The target was a protein containing a DUF1398 domain. Its site combined an exposed helix with a neighbouring strand and the C-terminal tail.

Target sequence: MDAHIVESTLKLSLAEQITFPEVVMRLAQSGTERYLVDIPGQRHLAWGTDGSSHVGAYDYDAGDIPLTFDAAAVKSAITDIQHGRIKYLTFMDLIVRAGCCHYWVFISGRQAIYFGRDGSQHIEHFPSAS

Starting minibinder, 74 residues: SEVGELIARIFWRLFELVTDELIDEAIDYLEEALEELEEEAEKVDEEDRERIESTIEFLEEILEELKEKRAEQQ

Here is the predicted structure of the unmutated complex.
């Protein structure tokens, strides 16, 4: 896995210069199998198909995250960002307010999973192009 | 946005083709997508044009990598 591309890609995403489809494509080309955004920990973890791993800073300050997880609010935020109605930092604010404390992206599995503090979850499959 | 939706459609389709190891189809699709992006860049404001041009640059790198991969398999 090319950790340099992982870092640059996630920085571009935080800067709202690229969107999630491009993040996925860039990370797939770097040999990334899956990654985690640990929101209270202000870090990301990435794992390569070659068994490598990487930990980097994720510069987003969430503040307090609710104990309750509102999956419908998470789904609404995902729909809004997919349709271009909001940008990434607003999306992050909305999912945090809904109780999301970390999320996983499984590139080979074509899905993302958003977790609450008690293990509640929302599973979002990647959009189909065909 | 209309530009954002176009870019998203291209990346999701390319991701499907690349991950399914359909290299010839990915190359053909990517060449068509680059032509569409170049045409769209002429029709939009400066902010959207800069986004499209950055996307073209990245997709051209992917195209070269796919062509090299295809050549290595032959």
């Amino acid at each position: 896995m090319d950790a340099h591309i992982v870092e640059s890609t996630l920085k571009l995403s935080l800067a709202e210069q690229i969107t999630f489809p491009e993040v996925v494509m860039r990370l797939a080309q770097s040999g990334t199998e899956r990654y985690l955004v640990d929101i209270p920990g202000q870090r990301h973890l990435a794992w390569g198909t070659d068994g490598s791993s990487h930990v980097g800073a994720y510069d987003y300050d969430a503040g307090d995250i609710p104990l309750t997880f509102d999956a419908a609010a998470v789904k609404s935020a995902i729909t809004d960002i997919q349709h271009g109605r909001i940008k990434y930092l607003t999306f992050m604010d909305l999912i945090v307010r809904a109780g999301c404390c970390h999320y996983w992206v499984f590139i080979s599995g074509r899905q993302a999973i958003y977790f609450g503090r008690d293990g509640s979850q929302h599973i979002e499959h990647f959009p189909s192009a065909s | 946005s209309e530009v954002g939706e176009l870019i998203a459609r291209i990346f999701w389709r390319l991701f499907e083709l690349v991950t399914d190891e359909l290299i010839d189809e990915a190359i053909d699709y990517l060449e068509e997508a680059l032509e569409e992006l170049e045409e769209e860049a002429e029709k939009v404001d400066e902010e959207d044009r800069e986004r499209i041009e950055s996307t073209i640059e990245f997709l051209e790198e992917i195209l070269e990598e796919l062509k090299e991969k295809r050549a290595e398999q032959q």

The binder's first helix laid Phe11, Trp12 and Phe15 across a nonpolar patch around the target's Pro21, Val24, Met25 and Phe126, while its third helix reached target Arg26 and Gln29. All structures and binding effects were computed rather than measured. Each candidate made swaps in the current lead, initially the starting binder.

## Candidate 1

Swapping phenylalanine 11 to methionine, glutamate 16 to phenylalanine and isoleucine 62 to valine improved predicted binding. Position 16 traded a hydrogen bond to target Ala129's backbone for broader packing along the tail and Arg110, a plausible source of the gain. Met11 kept its predecessor's partners, while Val62 touched target Gln29 but no longer Met25. This became the current lead.

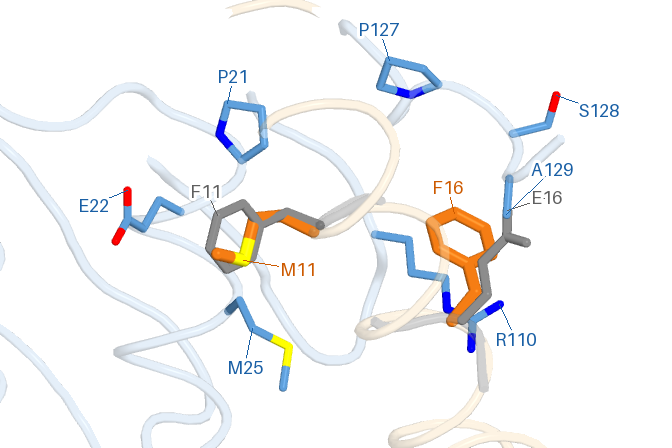
Glutamate 16 to phenylalanine and phenylalanine 11 to methionine (old gray, new orange), with target Met25, Arg110 and Ala129 in blue. Dashes in these pictures mark polar contacts in a single prediction; the text follows the consensus of the predictions, so the two can differ.

## Candidate 2

For leucine 14 to phenylalanine, phenylalanine 16 to glutamate and threonine 55 to alanine, the computed verdict was a greatly impaired binder. Positions 14 and 55 kept their partners. Glu16 regained its hydrogen bond but lost the broader tail packing, suggesting that packing mattered more.

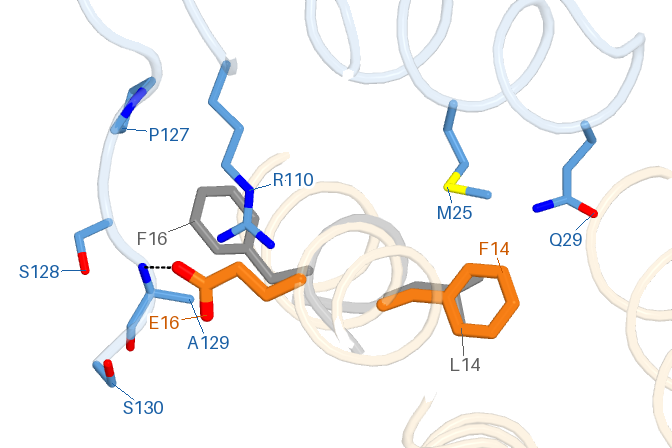
Phenylalanine 16 to glutamate and leucine 14 to phenylalanine, near target Ala129 and Met25.

## Candidate 3

With phenylalanine 16 to tryptophan, threonine 19 to glutamate and valine 62 to asparagine, modelled affinity fell sharply. Trp16 missed target Pro127, and binder positions 19 and 20 lost their polar links to target Arg110. Asn62 hydrogen-bonded to target Gln29, but binder Glu65 stopped doing so.

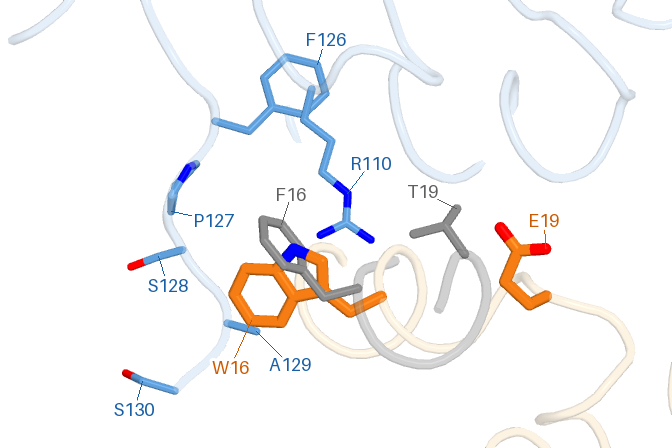
Phenylalanine 16 to tryptophan and threonine 19 to glutamate, near target Arg110 and Pro127.

## Candidate 4

Phenylalanine 15 to leucine, threonine 19 to leucine and leucine 30 to isoleucine gave a binder predicted to be tighter. The smaller Leu15 retained only target Met25 and Phe126, and Ile30 lay outside the interface. Leu19 replaced a hydrogen bond to target Arg110 with packing, perhaps exploiting arginine's nonpolar stem. All three swaps were carried forward.

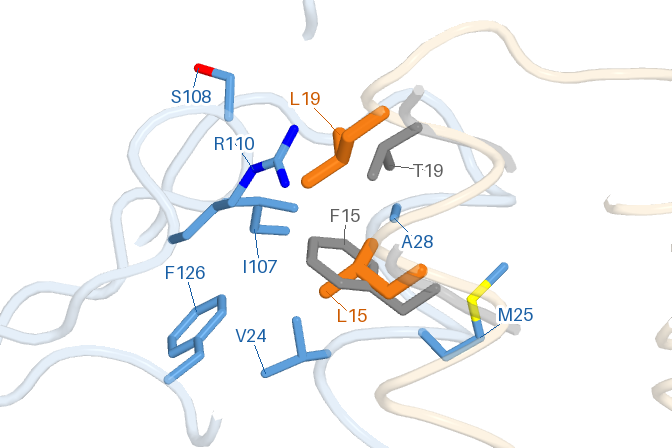
Phenylalanine 15 and threonine 19 each to leucine, near target Met25, Arg110 and Phe126.

## Candidate 5

When arginine 13 to glutamate, arginine 51 to leucine and glutamate 65 to tyrosine were introduced, predicted binding weakened greatly. Glu13 added a hydrogen bond to target Ser130, and Leu51 stayed peripheral. Tyr65 rested against target Gln29 instead of hydrogen-bonding, possibly displacing binder Phe58, which lost that contact.

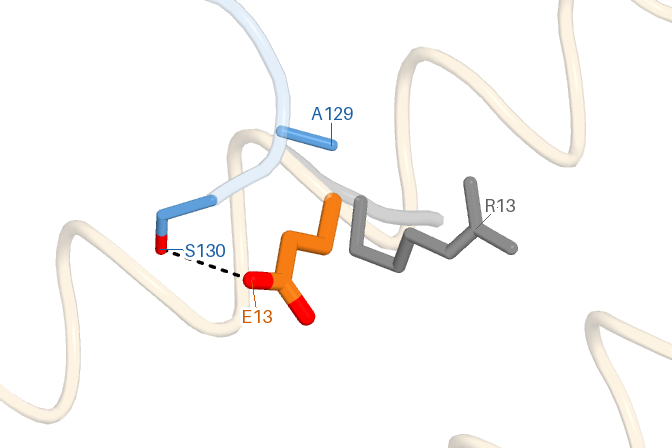
Arginine 13 to glutamate, beside target Ala129 and Ser130.

## Candidate 6

Aspartate 20 to phenylalanine, serine 54 to aspartate and glutamate 65 to serine made an improved binder, by prediction. These positions only grazed the target, giving up a salt bridge to its Arg110 and a hydrogen bond to its Gln29. The benefit may have been indirect, since binder Arg51 now formed a salt bridge with target Glu22, which binder Ile7 also contacted. This became the current lead.

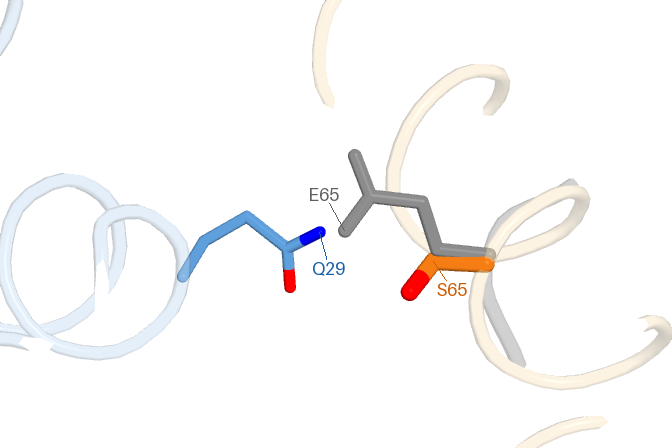
Glutamate 65 to serine, beside target Gln29.

## Candidate 7

After isoleucine 7 to serine, leucine 19 to serine and aspartate 28 to glutamate, computed affinity dropped steeply. The short serines surrendered packing against target Glu22, Ser108 and Arg110, and binder Arg51 lost its salt bridge. Position 28 remained off the interface.

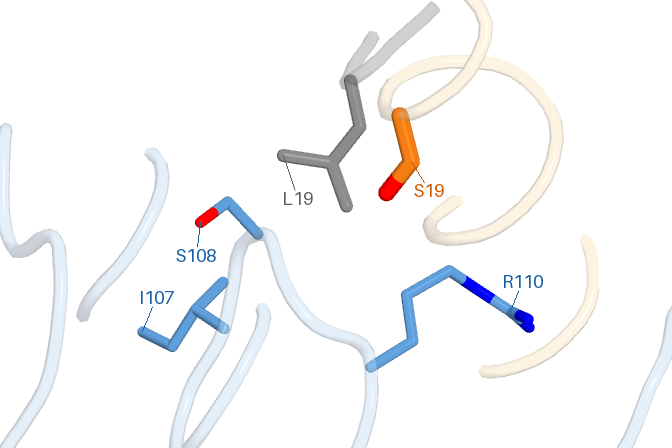
Leucine 19 to serine, near target Ser108 and Arg110.

## Candidate 8

Leucine 14 to tyrosine, phenylalanine 20 to tyrosine and phenylalanine 58 to tyrosine were expected to loosen binding greatly. The binder could not be placed reliably, so its new contacts were unknown. Leu14 and Phe58 had both covered target Met25, where extra bulk and hydroxyl groups may have fitted poorly.

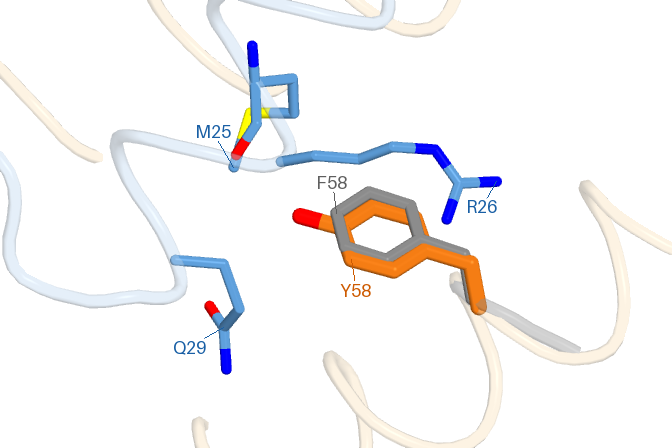
Phenylalanine 58 to tyrosine, overlaid on the earlier pose near target Met25, Arg26 and Gln29.

## Candidate 9

Introducing phenylalanine 20 to methionine, phenylalanine 58 to tryptophan and valine 62 to glycine severely weakened modelled binding. Trp58 kept the same partners, and Met20 made no lasting contact. Gly62 lost target Gln29 and, being flexible, may have destabilized the third helix.

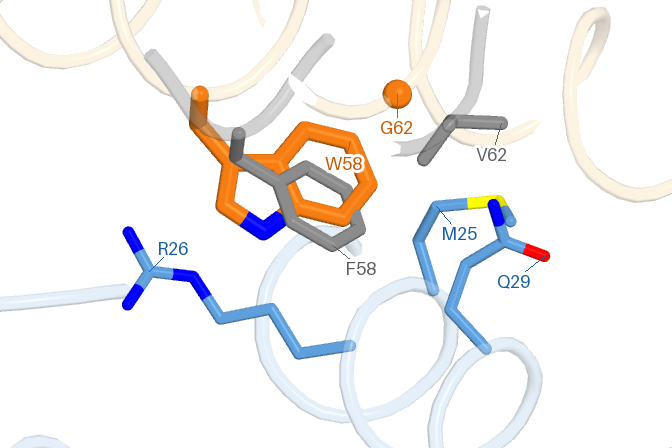
Phenylalanine 58 to tryptophan and valine 62 to glycine, near target Met25, Arg26 and Gln29.

## Candidate 10

For glutamate 21 to glycine, isoleucine 56 to lysine and glutamate 68 to alanine, the prediction was an impaired binder. None of these loop and third-helix positions held the target before or after. Contacts, including new ones to target His83 and Arg85, did not explain the decline.

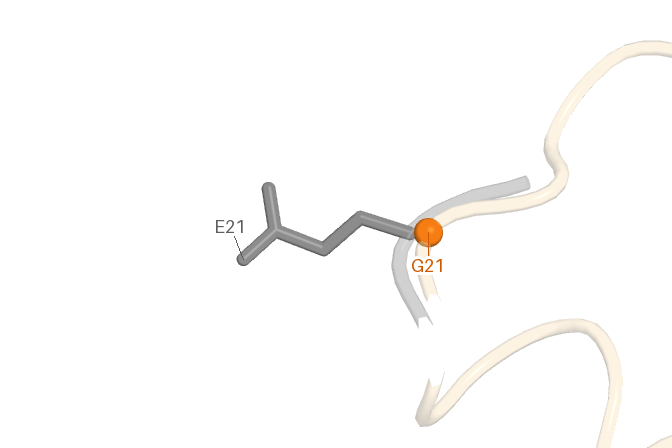
Glutamate 21 to glycine, with no target residue nearby.

## Candidate 11

With isoleucine 7 to serine, alanine 8 to serine and phenylalanine 20 to aspartate, predicted affinity worsened. Ser8 hydrogen-bonded to target Thr19, and Asp20 recovered its salt bridge to target Arg110. These gains apparently failed to offset losses, including the hold of binder positions 7 and 51 on target Glu22.

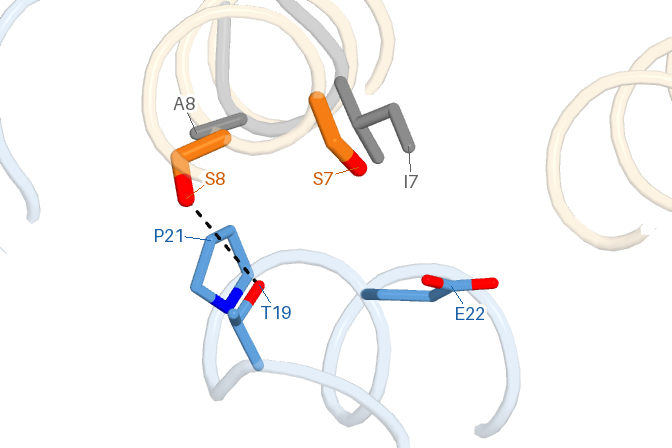
Alanine 8 and isoleucine 7 each to serine, near target Thr19, Pro21 and Glu22.

## Candidate 12

Arginine 13 to histidine, leucine 14 to lysine and aspartate 54 to glutamate gave a binder computed to be far looser. No dependable arrangement emerged. Lysine put a charge where leucine had met the target's nonpolar Met25, a possible cause.

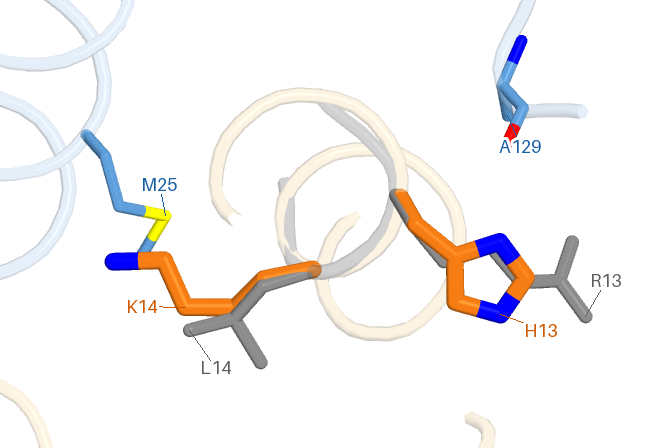
Arginine 13 to histidine and leucine 14 to lysine, overlaid on the earlier pose near target Ala129 and Met25.

## Candidate 13

Swapping alanine 8 to isoleucine, valine 18 to isoleucine and phenylalanine 58 to methionine greatly weakened predicted binding. Ile8 left target Pro21 for Thr19 and Gln82, while Ile18 settled against target Met25. Met58 abandoned target Met25, Arg26 and Gln29 for Glu22, suggesting that the ring had anchored the third helix.

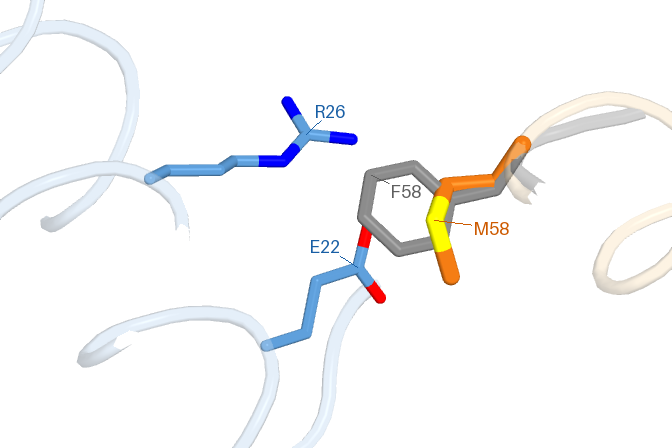
Phenylalanine 58 to methionine near target Glu22 and Arg26, with the old binder overlaid on the new pose.

## Candidate 14

The modelled verdict on isoleucine 7 to phenylalanine, leucine 15 to glutamate and aspartate 54 to glutamine was a much poorer binder. It sat differently, with Phe7 and Gln54 disengaged. Glu15 left target Met25 and Phe126 for Pro21, perhaps because burying a charge there was costly.

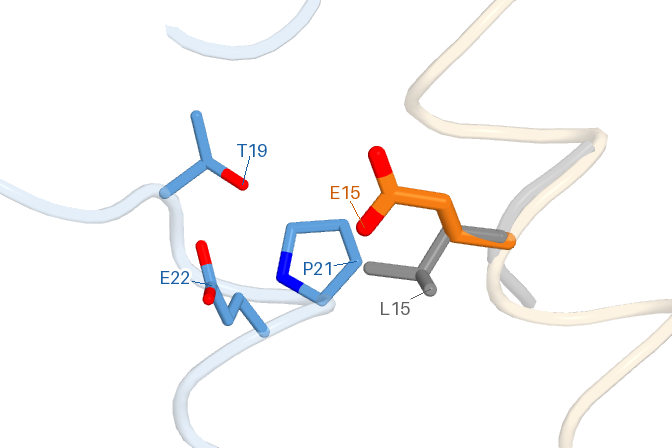
Leucine 15 to glutamate near target Pro21, with the old binder overlaid on the new pose.

## Candidate 15

After methionine 11 to phenylalanine, leucine 15 to tryptophan and threonine 55 to glutamate, expected affinity declined. The binder shifted, possibly to fit the larger rings: Trp15 reached target Phe20 and Pro21, while Phe11 lost the latter. Glu55 paired with target Arg26 but approached the like-charged Glu22.

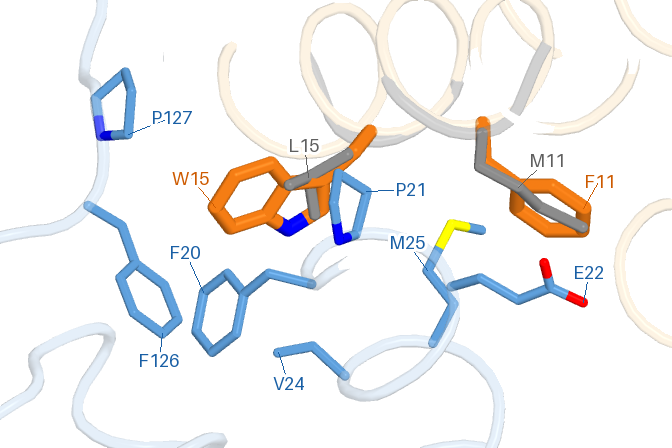
Leucine 15 to tryptophan and methionine 11 to phenylalanine near target Pro21 and Met25, with the old binder overlaid on the new pose.

## Candidate 16

Methionine 11 to phenylalanine, valine 18 to arginine and leucine 19 to serine left the binder looser in the prediction. Phe11 kept the same partners, and Arg18 hydrogen-bonded to target Ala28's backbone. Ser19 lost target Ser108, while binder Trp12 and Leu15 lost target Val24 and Phe126, which may have outweighed that bond.

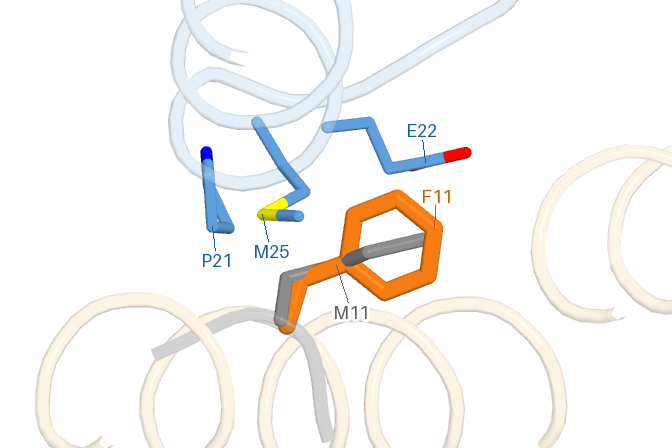
Methionine 11 to phenylalanine, near target Pro21, Glu22 and Met25.

## Candidate 17

When tryptophan 12 to phenylalanine, arginine 13 to methionine and leucine 19 to aspartate were introduced, computed binding weakened drastically. The binder's placement was uncertain. Its Trp12 had bridged the target's helix and tail, which a smaller ring might not manage, though the other swaps could also have been responsible.

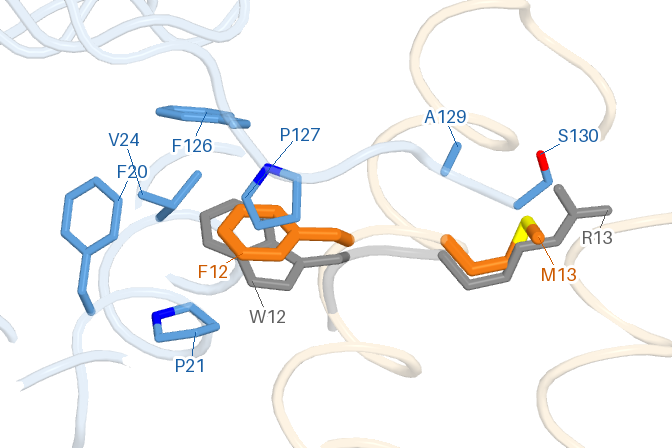
Tryptophan 12 to phenylalanine and arginine 13 to methionine, near target Pro21, Phe126 and Ala129.

## What the predictions favored

Candidate 6, which also carried the swaps of candidates 1 and 4, was best overall and was predicted to bind far better than the start.

Its sequence: SEVGELIARIMWRLLFLVLFELIDEAIDYIEEALEELEEEAEKVDEEDRERIEDTIEFLEEVLESLKEKRAEQQ

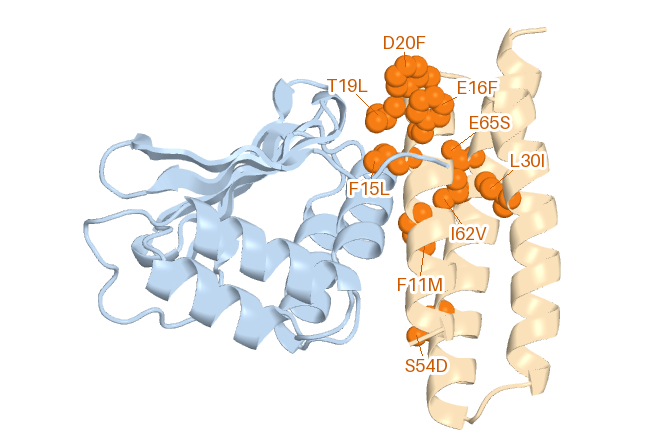
The final complex, with the target pale blue, the binder pale orange and changed side chains as orange spheres.

Because swaps came in groups, preferences at single positions remained inferences. The predictions favored a nonpolar face on the binder's first helix: Trp12 spanning the target's helix and tail, flexible Met11 and medium-sized Leu14 and Leu15 around target Met25, phenylalanine at 16 beside the tail, and Leu19 against target Arg110. On the third helix, they favored Phe58 across target Met25, Arg26 and Gln29, supported by a small hydrophobic residue at 62. Binder Ile7 and positively charged Arg51 together held target Glu22.

The predictions disfavored designs with charges or large rings at binder positions 14 and 15, serine at 7, serine or acids at 19, or replacements for Trp12 or Phe58. They also disfavored gaining hydrogen bonds or salt bridges at the rim at the expense of central packing.